Student: The target is the IIBC component of a Clostridium PTS system enzyme, or possibly one domain of it, and the design is a 92-residue minibinder. How does it sit?

Target: MNLIEKDLIFKEDFVSLDQAFKCLSKRFLERGLVKQGYLEALMEREKNYPTGIDLTAVSQEFPNIAIPHTESMYCNVTKVIVIKLERDIVSKDMMNPDKDLNVKYLFMILNKDGGEQSNILAKIMEFATNKENISMLAASDSLDSIYDVVNKLNA

Starting design: MSEEEKEKKIKRLLKELKELEKEFNELVEIIEEKIKKGIKDREKWLEIEKNIQLAMLIYDDIEYGLRGYEIGGLKKKIIKYYKIVSKILRSL

Predicted complex (target, then binder):
């Protein structure tokens, strides 16, 4: 499965998760990647089931991530979209939803096949809890270098 | 499947989901006790933590899907959840 595409990797300077979702959802709609209703479903799902992952167990210096996603009925493709945030934005910790978490990367899942969802989550978690992968990702600033690191999700 | 049959199936699955939540909470308590008793292998601890986070992500997807009456792929999600929980238990 080819989850990562070079033209689905972005560097953005969003000030909030809300702004990120609104901007990215419009972009996904314009590209035919998602259906009407995606933004509202994405925002509702993240509000009630935060996806922020605290990576300090891997390394105290490592940036945290979030894995925003919603139901397969809103998706036309199966892809992982990677966003490097120029400034960290606040999300909520999945394990402790009352806890704010500064997030550097969004791994947004579009998945038209609900049966594959848990396998995609497992791939992202295996990638993100590998110290070498996170170290290389943190050192990567260009879209090409970010792609070279996250392309491991295609293995 | 009629709407009535779909609703009955979802209610039954929500009852099973409550049991999954109870099992997960008990698992977290067991792991915390093991850590306090001195699991010293850092890579084993990191693997357990990864699998706990993954189990929670899958559990949240199951609950969110059931709340929205989405049952496609649900069996695969439940099977994966139990495989991950089993993997955690074998690690203890």
């Amino acid at each position: 499965m080819n989850l990562i595409e070079k033209d689905l990797i972005f560097k953005e300077d969003f000030v909030s998760l809300d702004q990120a979702f609104k901007c990215l959802s419009k972009r996904f709609l314009e590209r035919g990647l998602v259906k009407q209703g995606y933004l509202e479903a994405l925002m509702e799902r993240e509000k009630n089931y935060p996806t922020g992952i605290d990576l300090t167990a891997v390394s105290q210096e490592f940036p945290n991530i979030a894995i925003p996603h919603t139901e397969s009925m809103y998706c036309n493709v199966t892809k992982v979209i990677v966003i490097k945030l120029e400034r960290d934005i606040v999300s909520k910790d999945m394990m402790n939803p009352d806890k704010d978490l500064n997030v550097k990367y969004l791994f947004m899942i579009l998945n038209k096949d609900g049966g594959e969802q848990s396998n995609i989550l497992a791939k992202i978690m295996e990638f993100a809890t590998n110290k070498e992968n996170i170290s290389m990702l943190a050192a990567s600033d260009s879209l090409d270098s970010i792609y070279d690191v996250v392309n491991k999700l295609n293995a | 499947m009629s709407e009535e049959e779909k609703e009955k199936k979802i209610k039954r699955l929500l009852k099973e989901l409550k049991e999954l939540e109870k099992e997960f909470n008990e698992l977290v308590e067991i792991i915390e006790e093991k850590i306090k008793k001195g699991i010293k292998d850092r890579e084993k601890w990191l693997e357990i933590e990864k699998n706990i986070q993954l189990a929670m992500l899958i559990y949240d997807d199951i609950e969110y899907g059931l709340r929205g009456y989405e049952i496609g792929g649900l069996k695969k999600k439940i099977i994966k959840y139990y495989k991950i929980v089993s993997k955690i238990l074998r690690s203890l």

Tutor: Mostly along its second helix. Binder L54, M56 and L57 cover a hydrophobic patch that includes target M94, M95, L121 and M125. Further along, binder D61 pairs with target R45, while binder D60, E63 and Y64 surround target Y49. All structures and outcomes here are computed, with nothing measured in an assay.

Student: What does the binder edit E63R do?

Tutor: It brings a large predicted loss. E63 lies against target Y49, and with arginine the binder cannot be placed reliably. A longer, positive side chain may be unwelcome there.

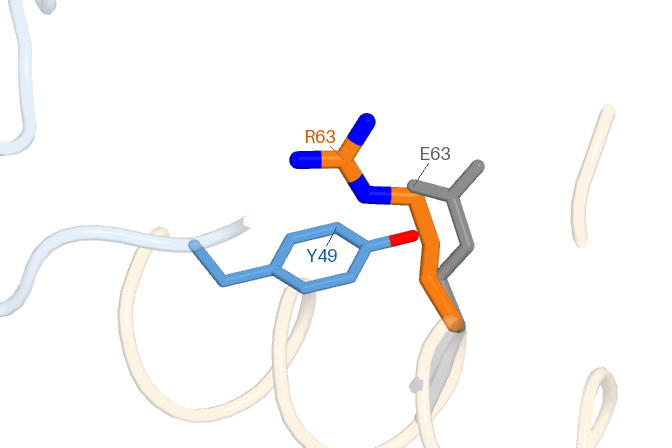
E63R beside target Y49, with the old side chain gray, the new one orange and target residues blue. In every panel, a dashed line is a polar contact in that particular model; the text counts only contacts that most of the models share.

Student: And Y64L?

Tutor: The predicted loss is again large. The tyrosine hydrogen-bonds to target E44 and rests on R45, Y49 and E71. Leucine leaves the binding position uncertain, so its contacts offer no explanation.

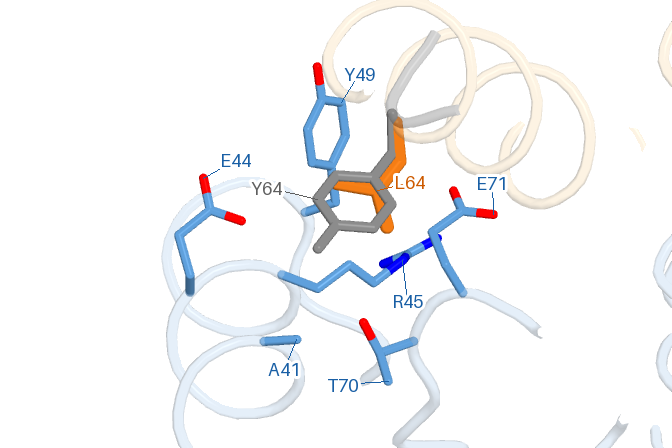
Y64L laid onto the earlier pose, near target E44, R45, Y49 and E71.

Student: What about D60N?

Tutor: That is a predicted gain, and it becomes the parent sequence. Both side chains touch target Y49, so removing the charge while keeping the shape may be what helps. Elsewhere, binder V28, I35 and L46 pick up hydrophobic contacts, while binder G65 loses a backbone hydrogen bond.

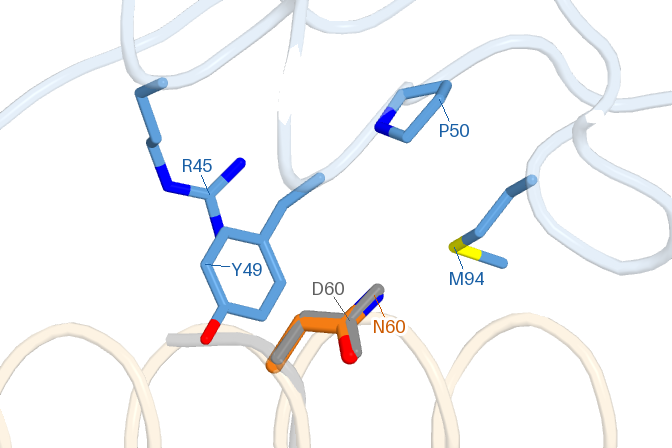
D60N near target R45, Y49, P50 and M94.

Student: K6R, in the first helix?

Tutor: The prediction is essentially unchanged, so K6 stays. Neither positive side chain makes steady contact with the target.

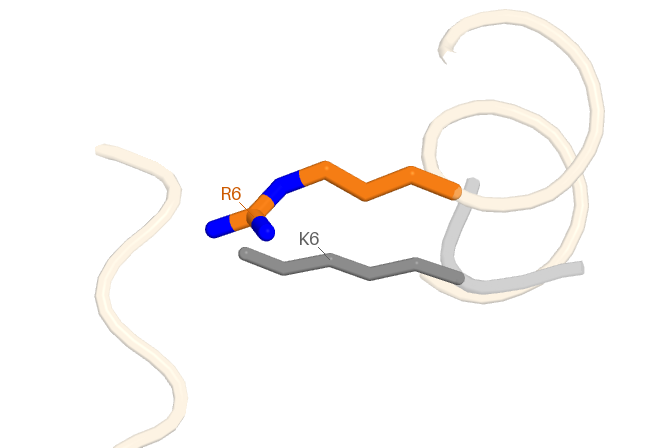
K6R, with no target residue close enough to draw.

Student: How does L54Y fare?

Tutor: It suffers a large predicted loss. Leucine nestles against target L121, A122 and M125, whereas tyrosine yields no dependable pose. The ring is probably too bulky for that helix face.

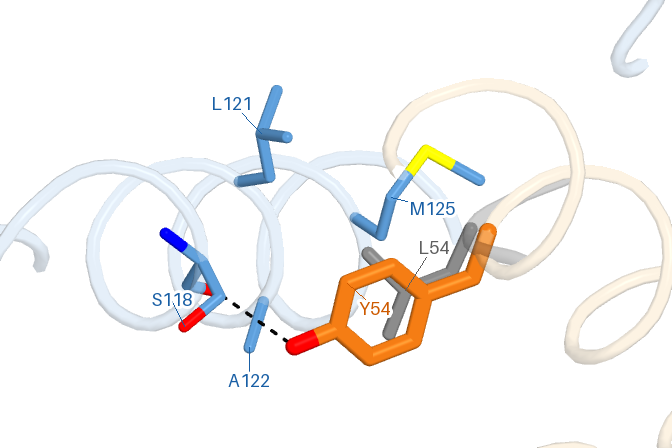
L54Y against target S118, L121, A122 and M125.

Student: What happens with K34F/E49Q?

Tutor: The pair gives a predicted loss. Binder position 34 stays off the target, and 49 touches target V58 either way. Binder L57 loses its contact with target I53 and new hydrogen bonds form elsewhere, but neither edit can be singled out.

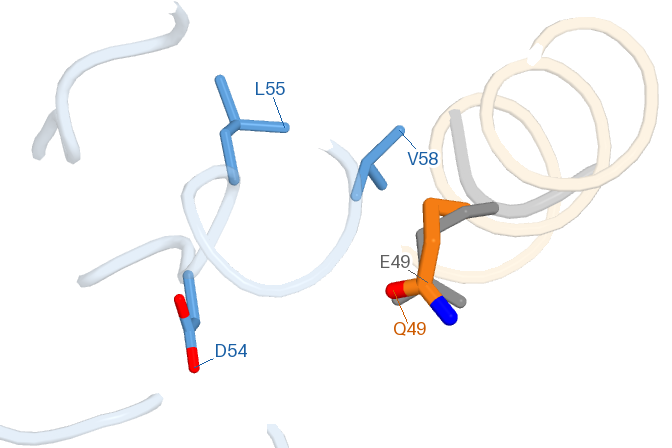
E49Q near target D54, L55 and V58.

Student: And I58E?

Tutor: A large predicted loss follows. Glutamate keeps isoleucine's contact with target S118 and even adds a hydrogen bond to it. That may not repay the cost of bringing a charge to the edge of the hydrophobic patch.

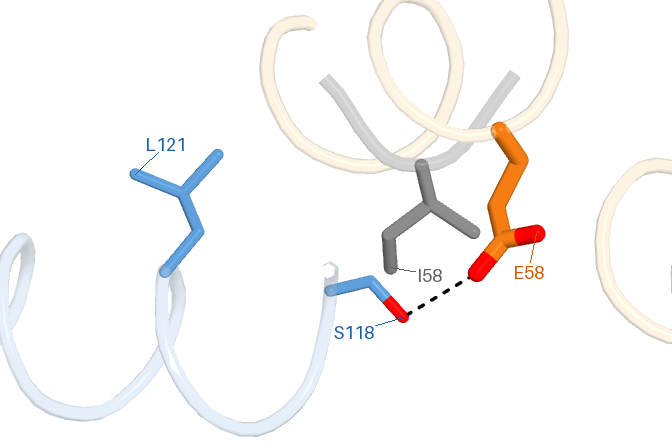
I58E beside target S118 and L121.

Student: What does Y64F do?

Tutor: It makes no real predicted difference, and tyrosine stays. Both rings rest on target R45, Y49 and E71. The hydrogen bond to E44 is already absent in this parent sequence, so the hydroxyl seems dispensable.

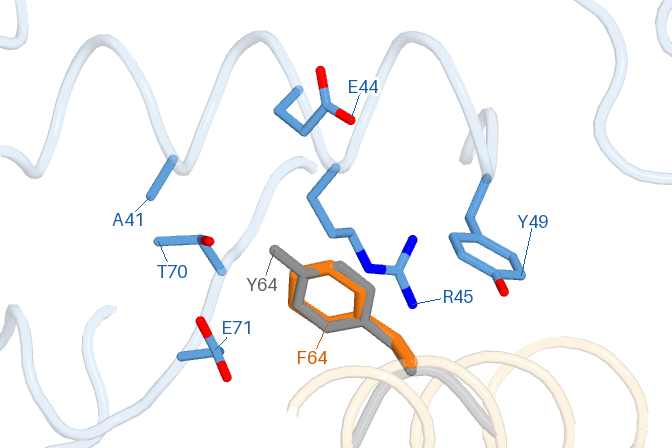
Y64F among target E44, R45, Y49 and E71.

Student: How about D61Q?

Tutor: The predicted loss is large. Aspartate forms a salt bridge with target R45 and a hydrogen bond to H69, and with glutamine no convincing pose emerges. The site probably suits a short, negative side chain.

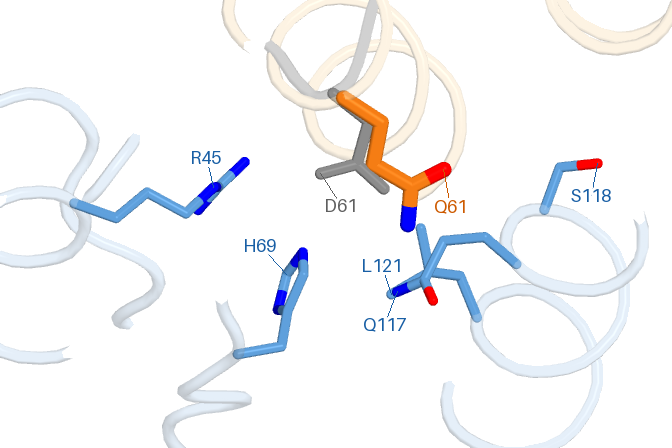
D61Q laid onto the earlier pose, near target R45, H69 and Q117.

Student: And K34F/Y69I?

Tutor: Together they give a predicted gain and join D60N in the parent sequence. Neither position steadily touches the target before or after, so the effect is presumably indirect. Binder K9 now pairs with target E71, and binder R42 and L46 reach target A57, while some hydrophobic contacts disappear. K34F also appears in the earlier losing pair, but neither edit is tested alone.

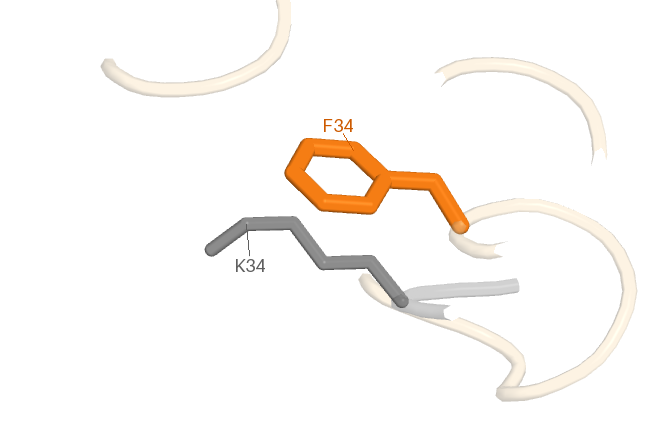
K34F, with the old binder laid onto the new pose and no target residue close enough to draw.

Student: What comes of Q53E/D61Y?

Tutor: A large predicted loss. Binder Q53 hydrogen-bonds to the backbone of target D54 and leans on M125, while glutamate only grazes that area. Tyrosine at 61 reaches target G114 and Q117 but gives up R45 and H69. Either edit could be costly.

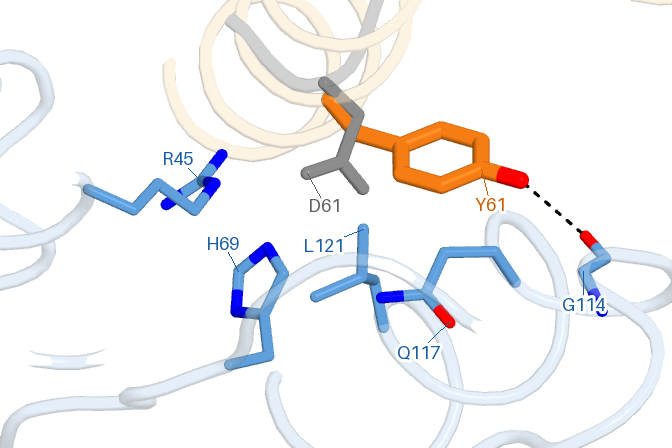
D61Y near target R45, H69, G114 and Q117.

Student: And Q53W/Y64V?

Tutor: The prediction stays about level, so neither is kept. Tryptophan trades the backbone hydrogen bond for broad packing on target I53, L55, A57, M94, M95 and M125. Valine still touches target R45, Y49 and E71. One edit may offset the other, but in this setting position 64 can do without a ring.

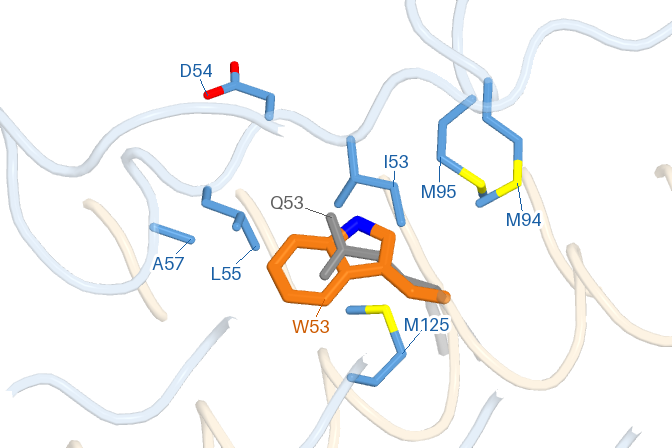
Q53W among target I53, L55, A57, M94, M95 and M125.

Student: What about Q53E/D61P?

Tutor: This candidate shows a predicted loss. Glutamate again makes little contact, perhaps repelled by target D54. Proline touches target R45 but loses the salt bridge and hydrogen bonds, and it could strain the helix. Their shares cannot be separated.

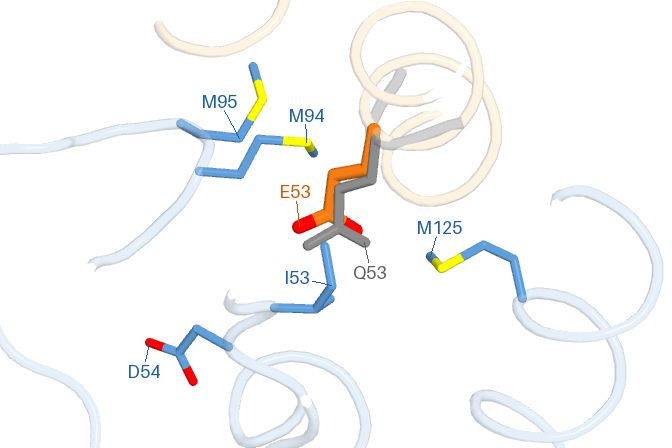
Q53E near target I53, D54, M94, M95 and M125.

Student: How does R67L/Y82R do?

Tutor: No clear change is predicted, and the parent sequence stands. Binder R67 only brushes target E44, leucine makes no lasting contact, and either side chain at 82 touches target M95. Binder R90 loses its bonds to target D54 and T56, which suggests they are not essential.

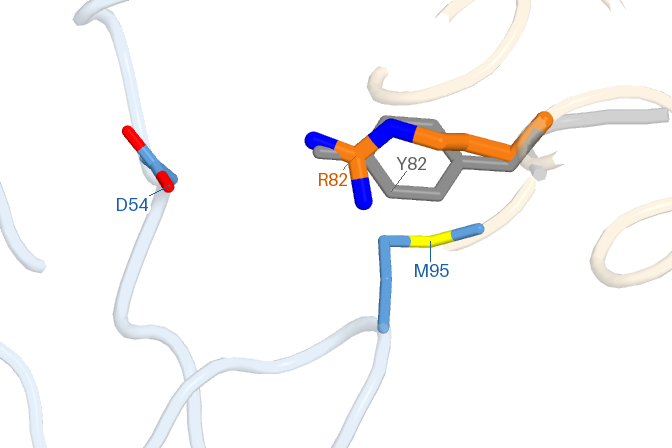
Y82R near target D54 and M95.

Student: K9H/E47Y?

Tutor: It comes out about even in the prediction and is not adopted. Histidine drops the salt bridge to target E71, while tyrosine removes a negative charge near target E126. Both effects may be small, or they may cancel.

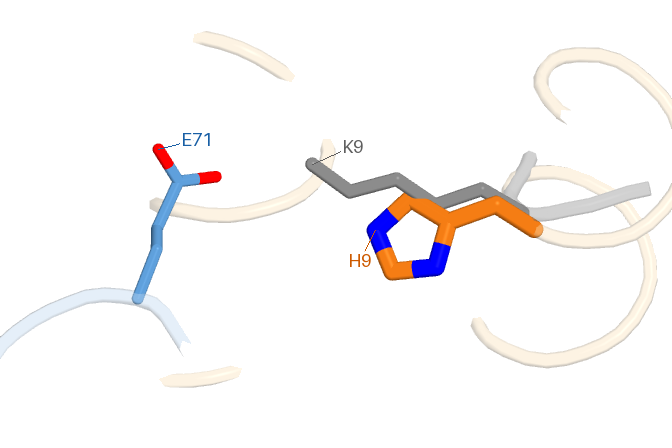
K9H near target E71.

Student: And E63K/Y82K?

Tutor: The predicted loss is large. Lysine at 63 still touches target Y49 but lacks the hydrogen bond glutamate makes to it in this parent sequence. Lysine at 82 loses target M95. The result echoes E63R, though both edits may contribute.

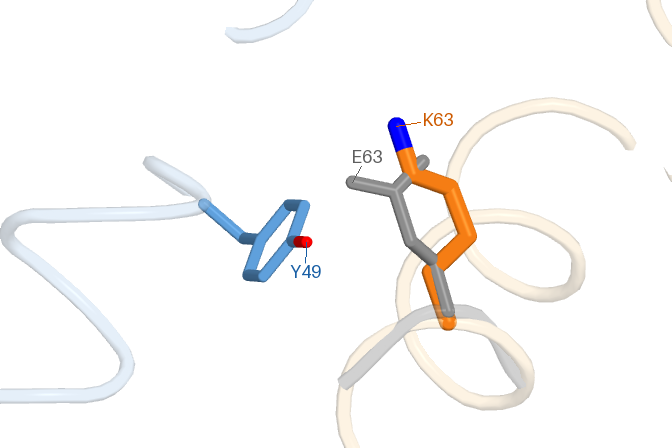
E63K beside target Y49.

Student: What does D61N/Y82R do?

Tutor: It leads to a predicted loss. Asparagine hydrogen-bonds to target R45 and H69 but cannot form the salt bridge, and the bond to Q117 goes too. Arginine at 82 keeps target M95 and is tolerated alongside R67L, so the missing charge at 61 is the likelier cause.

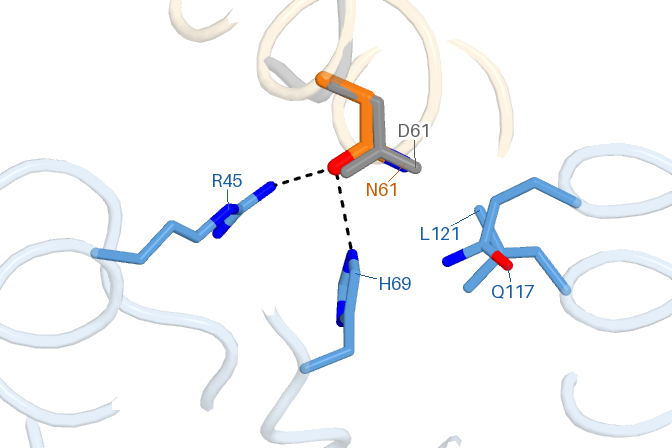
D61N near target R45, H69, Q117 and L121.

Student: How about L57D/E63M?

Tutor: That pair incurs a large predicted loss. Binder L57 sits among target I53, I67, M94, L121 and M125. Aspartate gains a salt bridge with target R45 but lets go of I53, I67 and M125, and burying its charge is probably costly. Methionine at 63 also touches target Y49 without the hydrogen bond, so the blame may be shared.

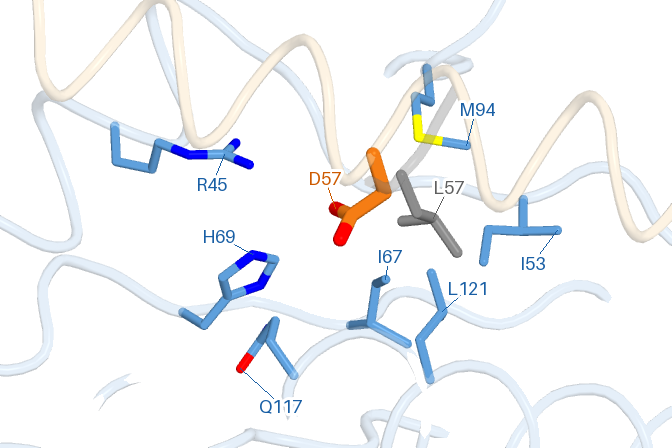
L57D among target R45, I53, I67, M94 and L121.

Student: Which design is best overall?

Tutor: The one carrying K34F/D60N/Y69I, a large predicted gain over the start, with a confidently modelled interface.

Final design: MSEEEKEKKIKRLLKELKELEKEFNELVEIIEEFIKKGIKDREKWLEIEKNIQLAMLIYNDIEYGLRGIEIGGLKKKIIKYYKIVSKILRSL

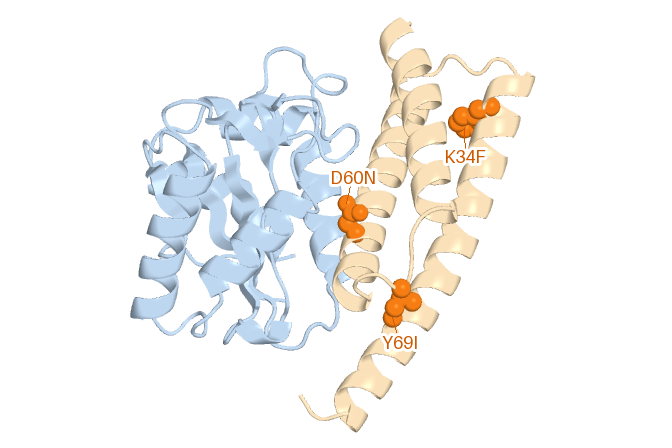
The final complex, with the target pale blue, the binder pale orange and the side chains changed by K34F/D60N/Y69I as orange spheres.

Student: So what does this target want from a binder?

Tutor: The predictions favor a helix with a hydrophobic center and specific polar neighbors. Leucines at binder 54 and 57, with M56 and I58 alongside, cover the surface around target M94, L121 and M125. Binder 61 does best as aspartate, facing target R45 and H69. Around target Y49, they favor neutral asparagine at binder 60, glutamate at 63, and tyrosine or phenylalanine at 64, although valine is tolerated together with tryptophan at 53.

They argue against a bulky ring at binder 54, glutamate at 58, a positive charge at 63, leucine at 64 and replacing D61. Acidic residues at binder 53 and 57 also look unfavorable, though they appear only in paired edits. A new hydrogen bond or salt bridge is not enough for a predicted gain when it comes at the expense of hydrophobic packing.